This handout follows a small designed protein, a 67-residue minibinder, as it is changed against a Rieske domain-containing protein from Actinomycetota. Structures and binding effects alike are computed in silico, judged by how a model rates the interface; nothing here is measured.

Target sequence: MIEVGSLDDFPPRTVTVVPAAGVEVGIVRWDGDDVYALRNVCPHALGPVCAGRLGPKIVAPRGDPMGLDVDESCPVIACAWHGWEFDVRTGQAVWPDGRMRVKTYPARVVRGRVVVALDRTDVDPGPAVEP

Starting binder sequence: GNYQFYPLLRSGQAKLIVKPKKDGSIRAIVYVLDPETGKEEIEDYPLPEKSYKILKDRGLINEIINQ

Predicted starting complex, target first:
Amino acid sequence: MIEVGSLDDFPPRTVTVVPAAGVEVGIVRWDGDDVYALRNVCPHALGPVCAGRLGPKIVAPRGDPMGLDVDESCPVIACAWHGWEFDVRTGQAVWPDGRMRVKTYPARVVRGRVVVALDRTDVDPGPAVEP
Amino acid sequence: GNYQFYPLLRSGQAKLIVKPKKDGSIRAIVYVLDPETGKEEIEDYPLPEKSYKILKDRGLINEIINQ
Repeated sequence: MIEVGSLDDFPPRTVTVVPAAGVEVGIVRWDGDDVYALRNVCPHALGPVCAGRLGPKIVAPRGDPMGLDVDESCPVIACAWHGWEFDVRTGQAVWPDGRMRVKTYPARVVRGRVVVALDRTDVDPGPAVEP
Repeated sequence: GNYQFYPLLRSGQAKLIVKPKKDGSIRAIVYVLDPETGKEEIEDYPLPEKSYKILKDRGLINEIINQ
């Protein structure tokens, strides 16, 4: 696994693009230690999906045509180019349809450090590594 | 189900102008391109404050016109 920084380098409810292993990776921090990693390439038109807006999934409960709510359990990133929305946890498109997927990587917090698995190297949950 | 305004706004086929009123109510003026005629249709709806905040936080309001 590759260390991409301290958890404190990633503000809650944001996505931060970092270079890792020759690609751009968006590090999403949701709440607390909830971190996710996705490739900064939208499958629709290859735009920088991680330059888009991060937020909870917008839902339209029944009834009012202008009624909106959010699903706080479902972090979504909306690509700035054409507005495709992706579930950050799985990379699966949730709007306009489910045909496409953003590449995601396993990510977690180990002793206050964010680590990401970008290749076939074994995931090592070991103690924090000093620089 | 989903209401048609939100998908159209997300796709860029609609524009949203918001008019907060002095009485505390909020109006949504929605411009929707009709693909058959090429004309913009204008729709006016009351906008619940919760929906306004969600749309504003997500950057989905094209313009806010205050009194």

The starting design lays two helices and some neighboring loops over the target. From helix 1, binder Y6 rests on target I58 and hydrogen-bonds to E85, while binder R10 forms a salt bridge with E85 and lies against W95. From helix 2, binder K50 pairs with target D69, S51 hydrogen-bonds to the backbone of M66 and L68, and I54 covers I58, L68, D69 and V70. Target M66 sits in the middle, touched by binder F5, Y45, L47 and P48. At the far end of helix 2, binder R58 reaches R53, G55, P56 and I58. This is the first working design, and each step below changes the working design of that moment.

Step 1. What do Y6F in helix 1, L47R in the loop before helix 2, and S51A and I54G in helix 2 do together?

Prediction: affinity is much lower, and the working design stays as it is. The model finds no reliable placement for the variant, so its new contacts can't be read. In the working design, Y6 bonds to target E85, L47 touches M66, S51 bonds to the backbone of M66 and L68, and I54 covers a nonpolar patch. A likely reason is that the four mutations together remove polar groups and nonpolar bulk, but the loss can't be assigned to any one of them.

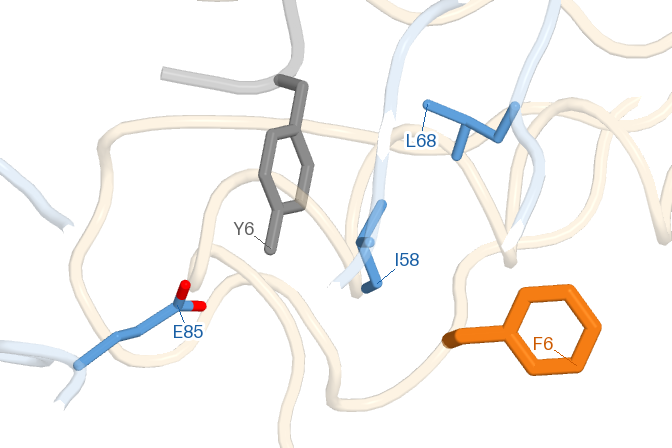
Binder Y6F laid onto the earlier pose beside target I58, L68 and E85, with the old side chain gray, the new one orange and the target blue. Only one of the repeated predictions is pictured each time, with dashes for its possible hydrogen bonds; the text goes by what most predictions agree on, which may be fewer bonds.

Step 2. How does the design respond to N2Q and Y3E in the first loop, F5Q in helix 1 and S51T in helix 2?

Prediction: this set is computed to be strongly unfavorable, so the working design is kept. Again the variant has no trustworthy pose. Before the change, Y3 lies on target P65, F5 lies on M66, and S51 bonds to the backbone of M66 and L68; N2 has no steady contact. Y3E and F5Q put polar groups where aromatic rings met nonpolar residues, which may contribute, though the mutations are not separated.

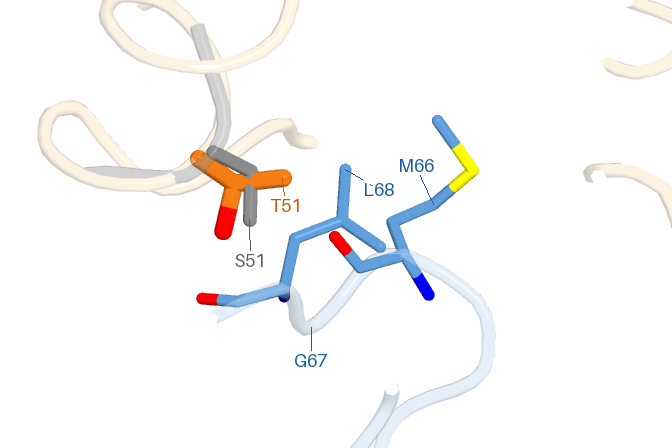
Binder S51T laid onto the earlier pose near target M66, G67 and L68.

Step 3. What if S51 in helix 2 becomes glycine, with nothing else changed?

Prediction: S51G is expected to weaken binding, plainly though not drastically, and the working design keeps its serine. The serine side chain hydrogen-bonds to the backbone of target M66 and L68 and rests on L68. Glycine has no side chain to do this and is left with only a slight touch on L68. The lost hydrogen bonds are the probable cause.

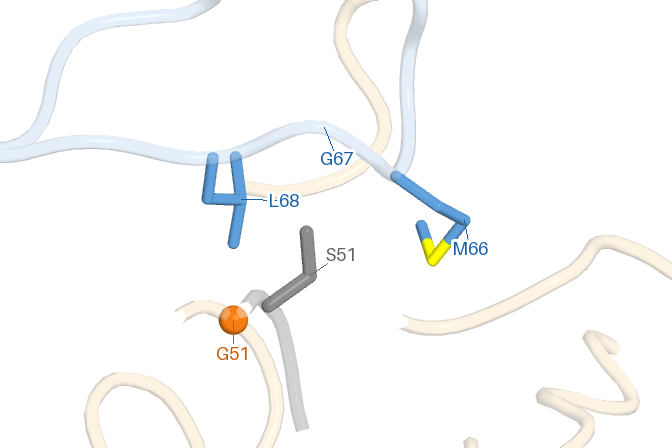
Binder S51G beside target M66, G67 and L68.

Step 4. Can the second half of the binder take P48A in a loop, K50R and I54V in helix 2, and L60S in the loop after it?

Prediction: affinity decreases, and the mutations are not carried forward. R50 keeps the salt bridge with target D69, and V54 still touches I58, L68, D69 and V70. A48, however, loses P48's contact with M66, and the unchanged Y6 loses its hydrogen bond to E85. Position 60 has no steady contact before or after. Less nonpolar surface at 48 and 54 may matter, but the set doesn't show which mutation costs most.

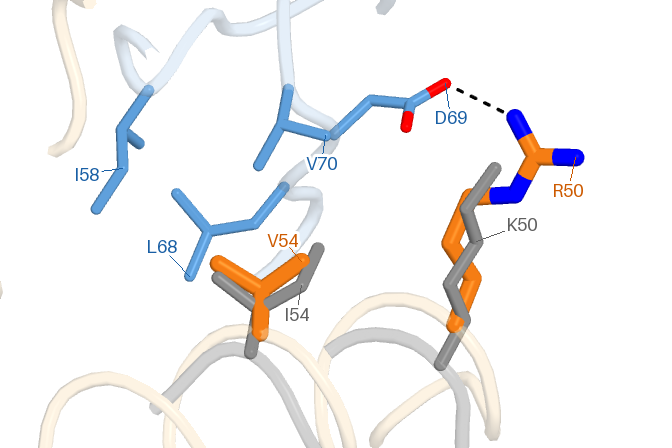
Binder I54V and K50R near target I58, L68, D69 and V70.

Step 5. What follows from Y3N in the first loop, Y6F and R10Q in helix 1, and L47S in the later loop?

Prediction: binding is weakened severely, and the working design is unchanged. No dependable pose emerges. In the working design, R10 has a salt bridge with target E85, a hydrogen bond to the backbone of G83 and contact with W95; Y6 also bonds to E85, while Y3 and L47 meet P65 and M66. Glutamine carries no charge to pair with E85, a plausible part of the loss, but the other three mutations may share it.

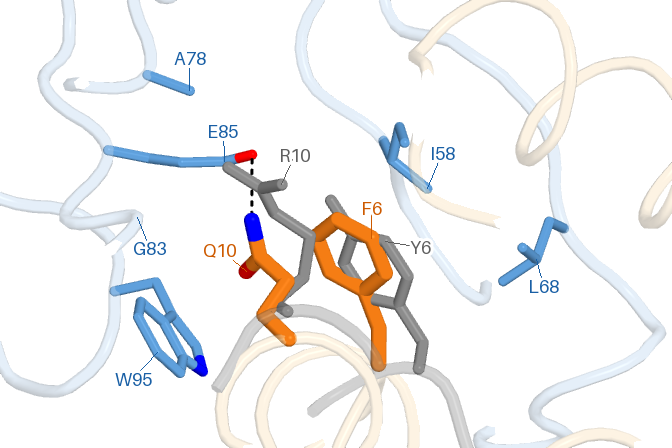
Binder R10Q and Y6F among target I58, L68, A78, G83, E85 and W95.

Step 6. Does a longer polar side chain at position 11, S11Q in helix 1, change anything?

Prediction: affinity is essentially unchanged, and the working design keeps S11. Serine only grazes target W95, and glutamine does the same. The position appears to lie at the edge of the interface.

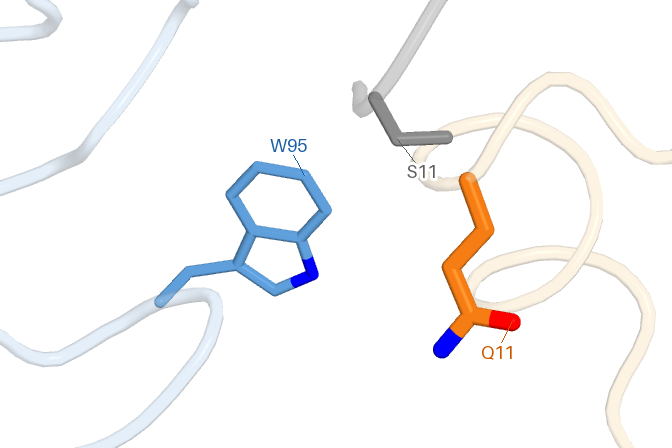
Binder S11Q beside target W95.

Step 7. What happens when the large aromatic F5, at the start of helix 1, is trimmed by F5V?

Prediction: affinity is higher, and V5 joins the working design. F5 rested on target M66; V5 touches both P65 and M66, and its backbone hydrogen-bonds to the backbone of P65. Next door, binder Q4 now lies on A60 and its side chain bonds to the backbone of P61 and D64. The Y6 bond to E85 is lost. The smaller side chain may let this stretch settle closer to the target, with gains that outweigh that loss.

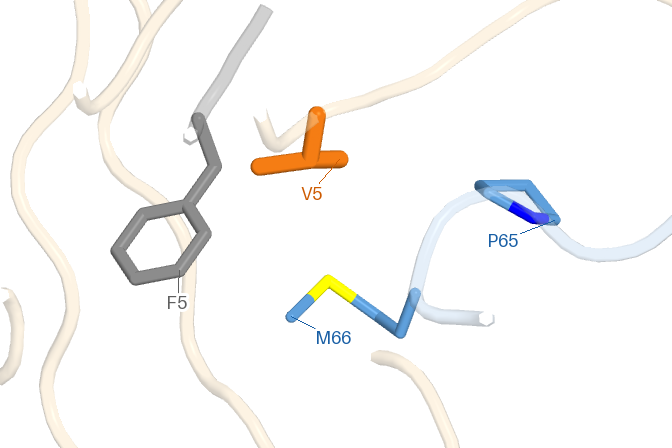
Binder F5V near target P65 and M66.

Step 8. With V5 in place, what does shortening the neighboring side chain by Q4N do?

Prediction: Q4N is computed to be favorable, and N4 is carried forward. Q4 bonded to the backbone of target P61 and D64; N4 keeps both bonds, adds one to the backbone of G67, and touches P61 as well as A60. Around it, the backbone of Y3 bonds to that of G63, Y6 reaches A60 and P7 reaches W95, while I54 lets go of I58. Asparagine has the same amide on a shorter arm, which seems to suit this loop better.

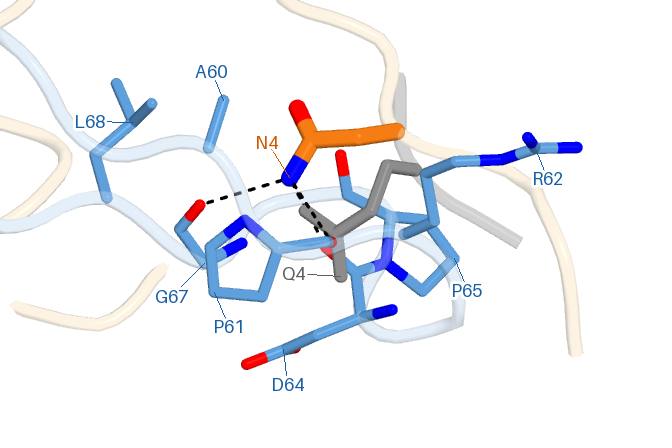
Binder Q4N among target A60, P61, R62, D64, P65, G67 and L68.

Step 9. Is the nonpolar side chain at position 16 needed, or will L16N in strand 1 serve?

Prediction: no real change in affinity, so L16 stays. Leucine barely reaches target M66, and asparagine makes no steady contact. I54 regains I58, without visible benefit. With so little contact to lose, a small effect is unsurprising.

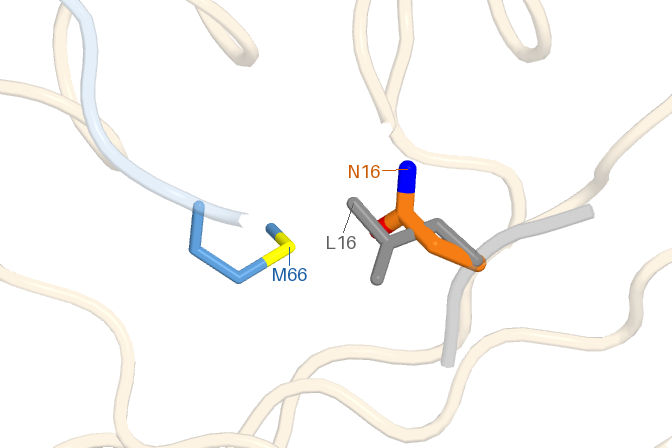
Binder L16N near target M66.

Step 10. Could a large aromatic ring cover more of the target from helix 2, through I54Y?

Prediction: affinity is lower, and I54 is retained. Contact counting would not suggest this: Y54 keeps L68, D69 and V70 and adds I58, Y6 recovers its bond to E85, and the close approach of like-charged binder R58 and target R53 is relieved. On the other side, V5 loses P65 and A28 loses M66. The ring's extra bulk may disturb the fit, but the contacts don't settle it.

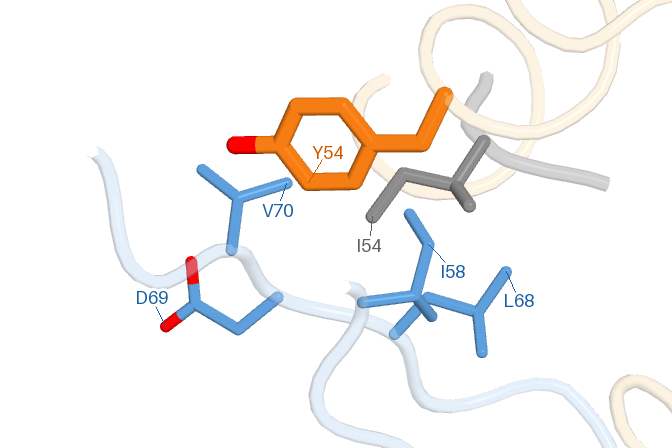
Binder I54Y against target I58, L68, D69 and V70.

Step 11. What does a flexible, nonpolar side chain do at position 48, with P48M in the loop before helix 2?

Prediction: binding is neither strengthened nor weakened noticeably, and P48 stays. By now P48 only skims target M66, and M48 makes no steady contact. L16 moves onto M66 and I54 onto I58, while S51 loses its packing on L68. These small exchanges may roughly cancel.

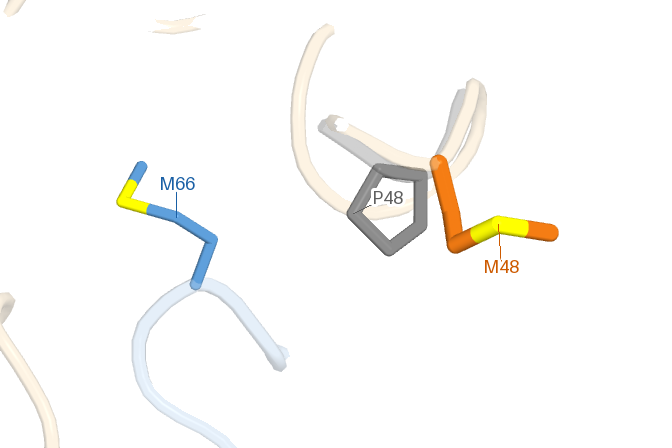
Binder P48M near target M66.

Step 12. Must position 55 in helix 2 be nonpolar, or is L55Q acceptable?

Prediction: affinity holds level, and the working design keeps L55. Both leucine and glutamine rest on target L68, and I54 also reaches I58 in the variant. Glutamine's carbon chain can probably cover L68 about as well.

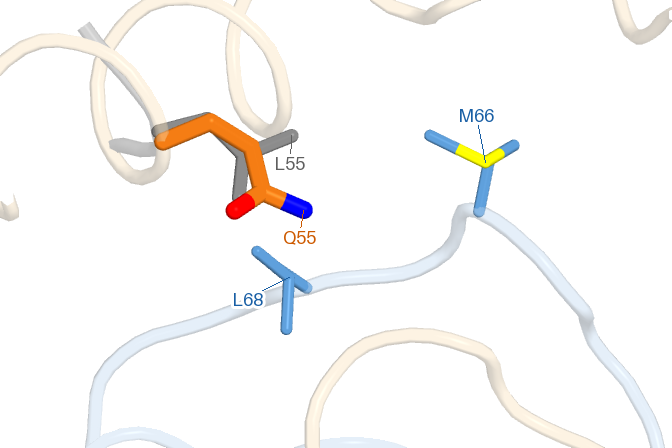
Binder L55Q beside target M66 and L68.

Step 13. What if P46 at the end of strand 3 is replaced by a branched nonpolar residue, P46I?

Prediction: the computed effect is neutral, and P46 remains. Proline and isoleucine both make only a faint contact with target M66. Elsewhere N2 gains R62, while V5 loses P65 and A28 loses M66. The position seems too peripheral to count for much.

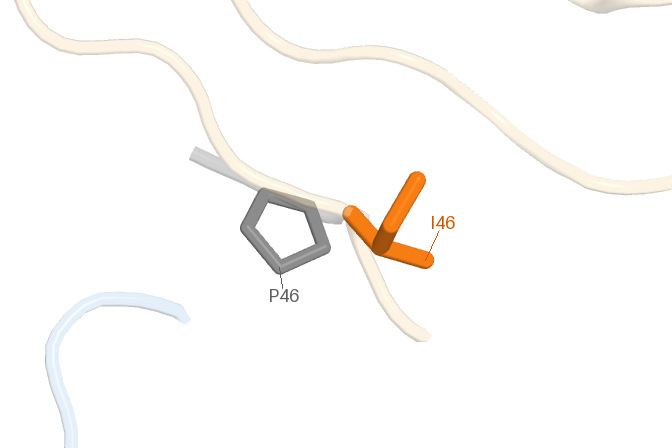
Binder P46I, with no target residue close enough to be drawn.

Step 14. How do N4F in the first loop, R10L in helix 1, and K50Y and S51T in helix 2 perform together?

Prediction: affinity falls sharply, and none of the four is kept. F4 touches target A60, L68 and W95 but loses N4's hydrogen bonds to the backbone of P61, D64 and G67. L10 still lies on E85 and W95 without the salt bridge to E85, and Y50 gives up the one to D69. T51 bonds to the backbone of M66 but no longer to that of L68. Y6 gains a bond to E85. Losing two charge pairs and several hydrogen bonds is a likely reason, though the shares are unknown.

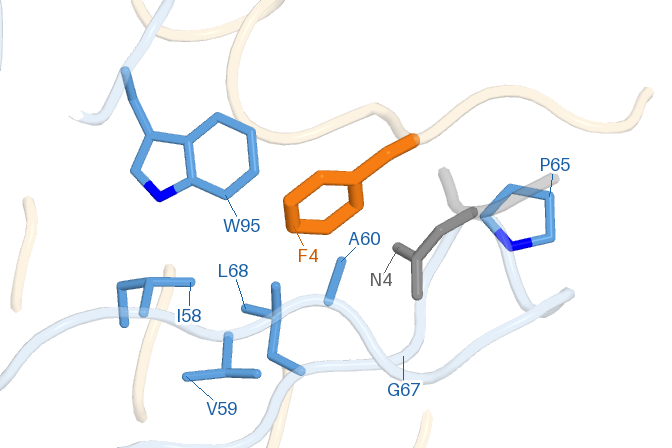
Binder N4F among target I58, V59, A60, P65, G67, L68 and W95.

Step 15. Does a polar side chain work at position 54, as in I54N?

Prediction: I54N is expected to weaken binding, and isoleucine stays. N54 gains a hydrogen bond to the backbone of target L68 and still touches L68, but it drops I54's contacts with D69 and V70. V5 also loses P65. Less nonpolar cover probably costs more than the new bond returns.

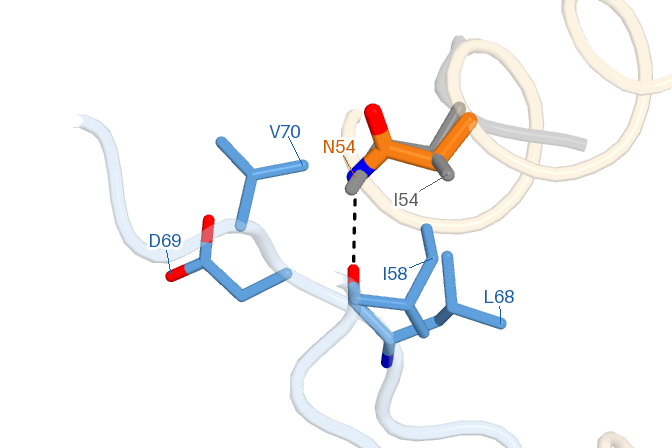
Binder I54N near target I58, L68, D69 and V70.

Step 16. What do P7E and R10D in helix 1, L16F in strand 1 and I54L in helix 2 do as a set?

Prediction: the combination is strongly unfavorable, and the working design is untouched. The variant's pose is too uncertain to read. Previously P7 touches target W95, R10 pairs with E85, L16 barely meets M66, and I54 covers L68, D69 and V70. R10D places a negative charge near the negative E85, a reasonable suspect, but not one this set can isolate.

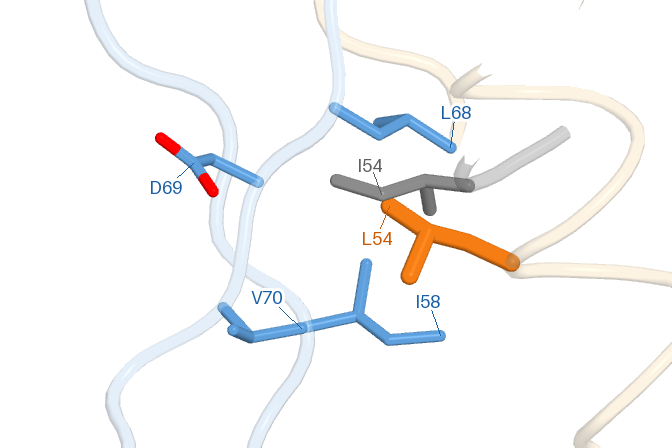
Binder I54L beside target I58, L68, D69 and V70.

Step 17. Can A28 in strand 2 be exchanged for a larger polar residue, A28N?

Prediction: affinity is far lower from this single mutation, and A28 is kept. Alanine lies on target M66; the variant has no reliable pose, so its replacement contact is unknown. Asparagine's added size and polarity may not suit this spot, but the contacts alone don't explain so large a drop.

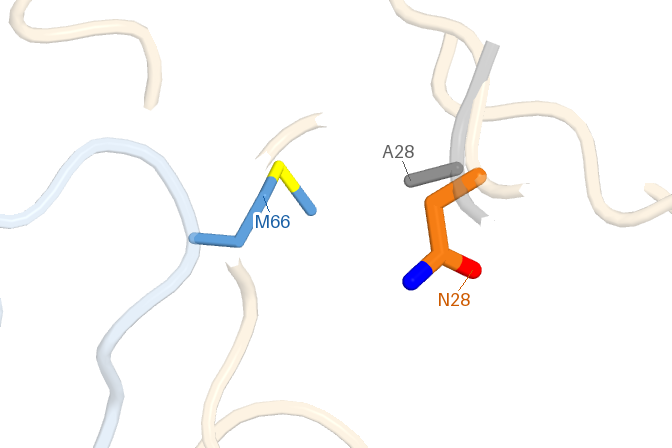
Binder A28N laid onto the earlier pose near target M66.

Step 18. What comes of N2P and Y3F in the first loop with P7E and R10K in helix 1?

Prediction: affinity increases, and all four mutations enter the working design. P2 keeps the backbone hydrogen bond to target R62. F3 keeps its backbone bond with G63 and adds contact with P65. E7 exchanges packing on W95 for a hydrogen bond to it. K10 keeps the salt bridge with E85 and the bond to the backbone of G83, and also lies on E85. Y6 regains its bond to E85, while V5 loses P65 and A28 loses M66. Keeping the positive charge at 10 while adding contacts nearby fits the gain, but no single mutation can claim it.

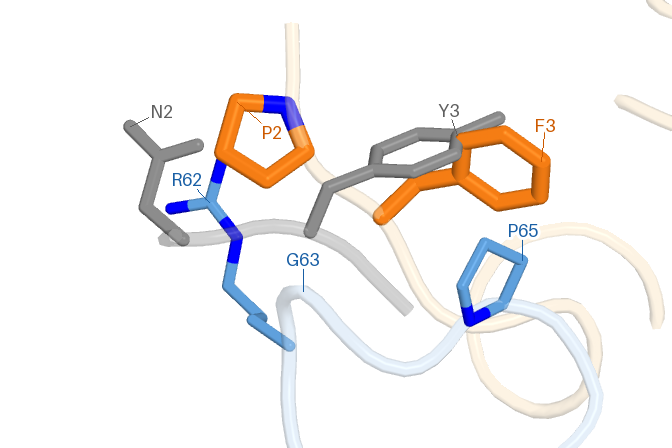
Binder Y3F and N2P near target R62, G63 and P65.

The last working design is the best overall, with predicted affinity much higher than at the start. It carries N2P, Y3F, Q4N, F5V, P7E and R10K.

Final binder sequence: GPFNVYELLKSGQAKLIVKPKKDGSIRAIVYVLDPETGKEEIEDYPLPEKSYKILKDRGLINEIINQ

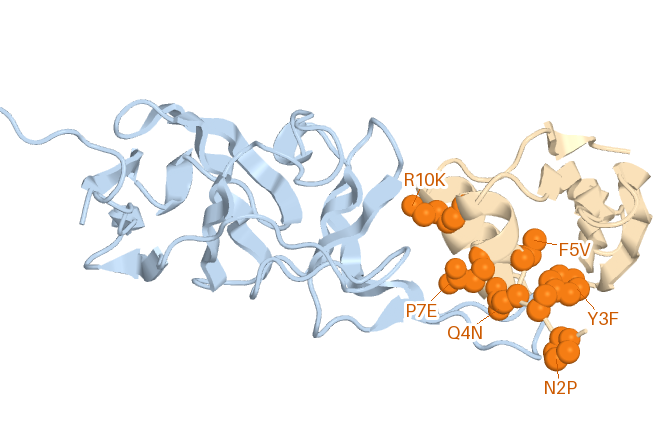
The whole final complex, with the target pale blue, the binder pale orange and the side chains that differ from the start as orange spheres.

What does this target want from a binder? The predictions favor a close-fitting first loop across target A60 to G67: asparagine at binder position 4, to bond with exposed backbone, and compact valine at 5. Each beat its predecessor when changed alone. Phenylalanine at 3 and proline at 2 belong to a favorable set, so their own worth is unproven.

Near target E85, the predictions favor a positive side chain at 10. Lysine and arginine both make the salt bridge, whereas glutamine, leucine and aspartate appear only in sets that fare much worse. Lysine at 50 plays a similar part opposite D69; arginine keeps that pairing, but its own effect is not isolated. Tyrosine at 6 can bond to E85, yet that bond comes and goes even as predictions improve, and phenylalanine there was never tried alone.

On helix 2, the predictions favor serine at 51, where glycine alone is worse, and isoleucine at 54, where tyrosine and asparagine alone are both worse. Valine, leucine and glycine at 54 were tried only in losing sets. A small residue at 28 also looks wise, given the large predicted cost of asparagine. Positions 11, 16, 46, 48 and 55 tolerate the single mutations tried and offer room for other needs.

What to avoid, on these predictions, is giving up the charge pairs with E85 and D69, stripping the side chain from 51, or making 54 polar or bulky. Added contacts alone are a poor guide: tyrosine at 54 touches more of the target and is still predicted to bind less well.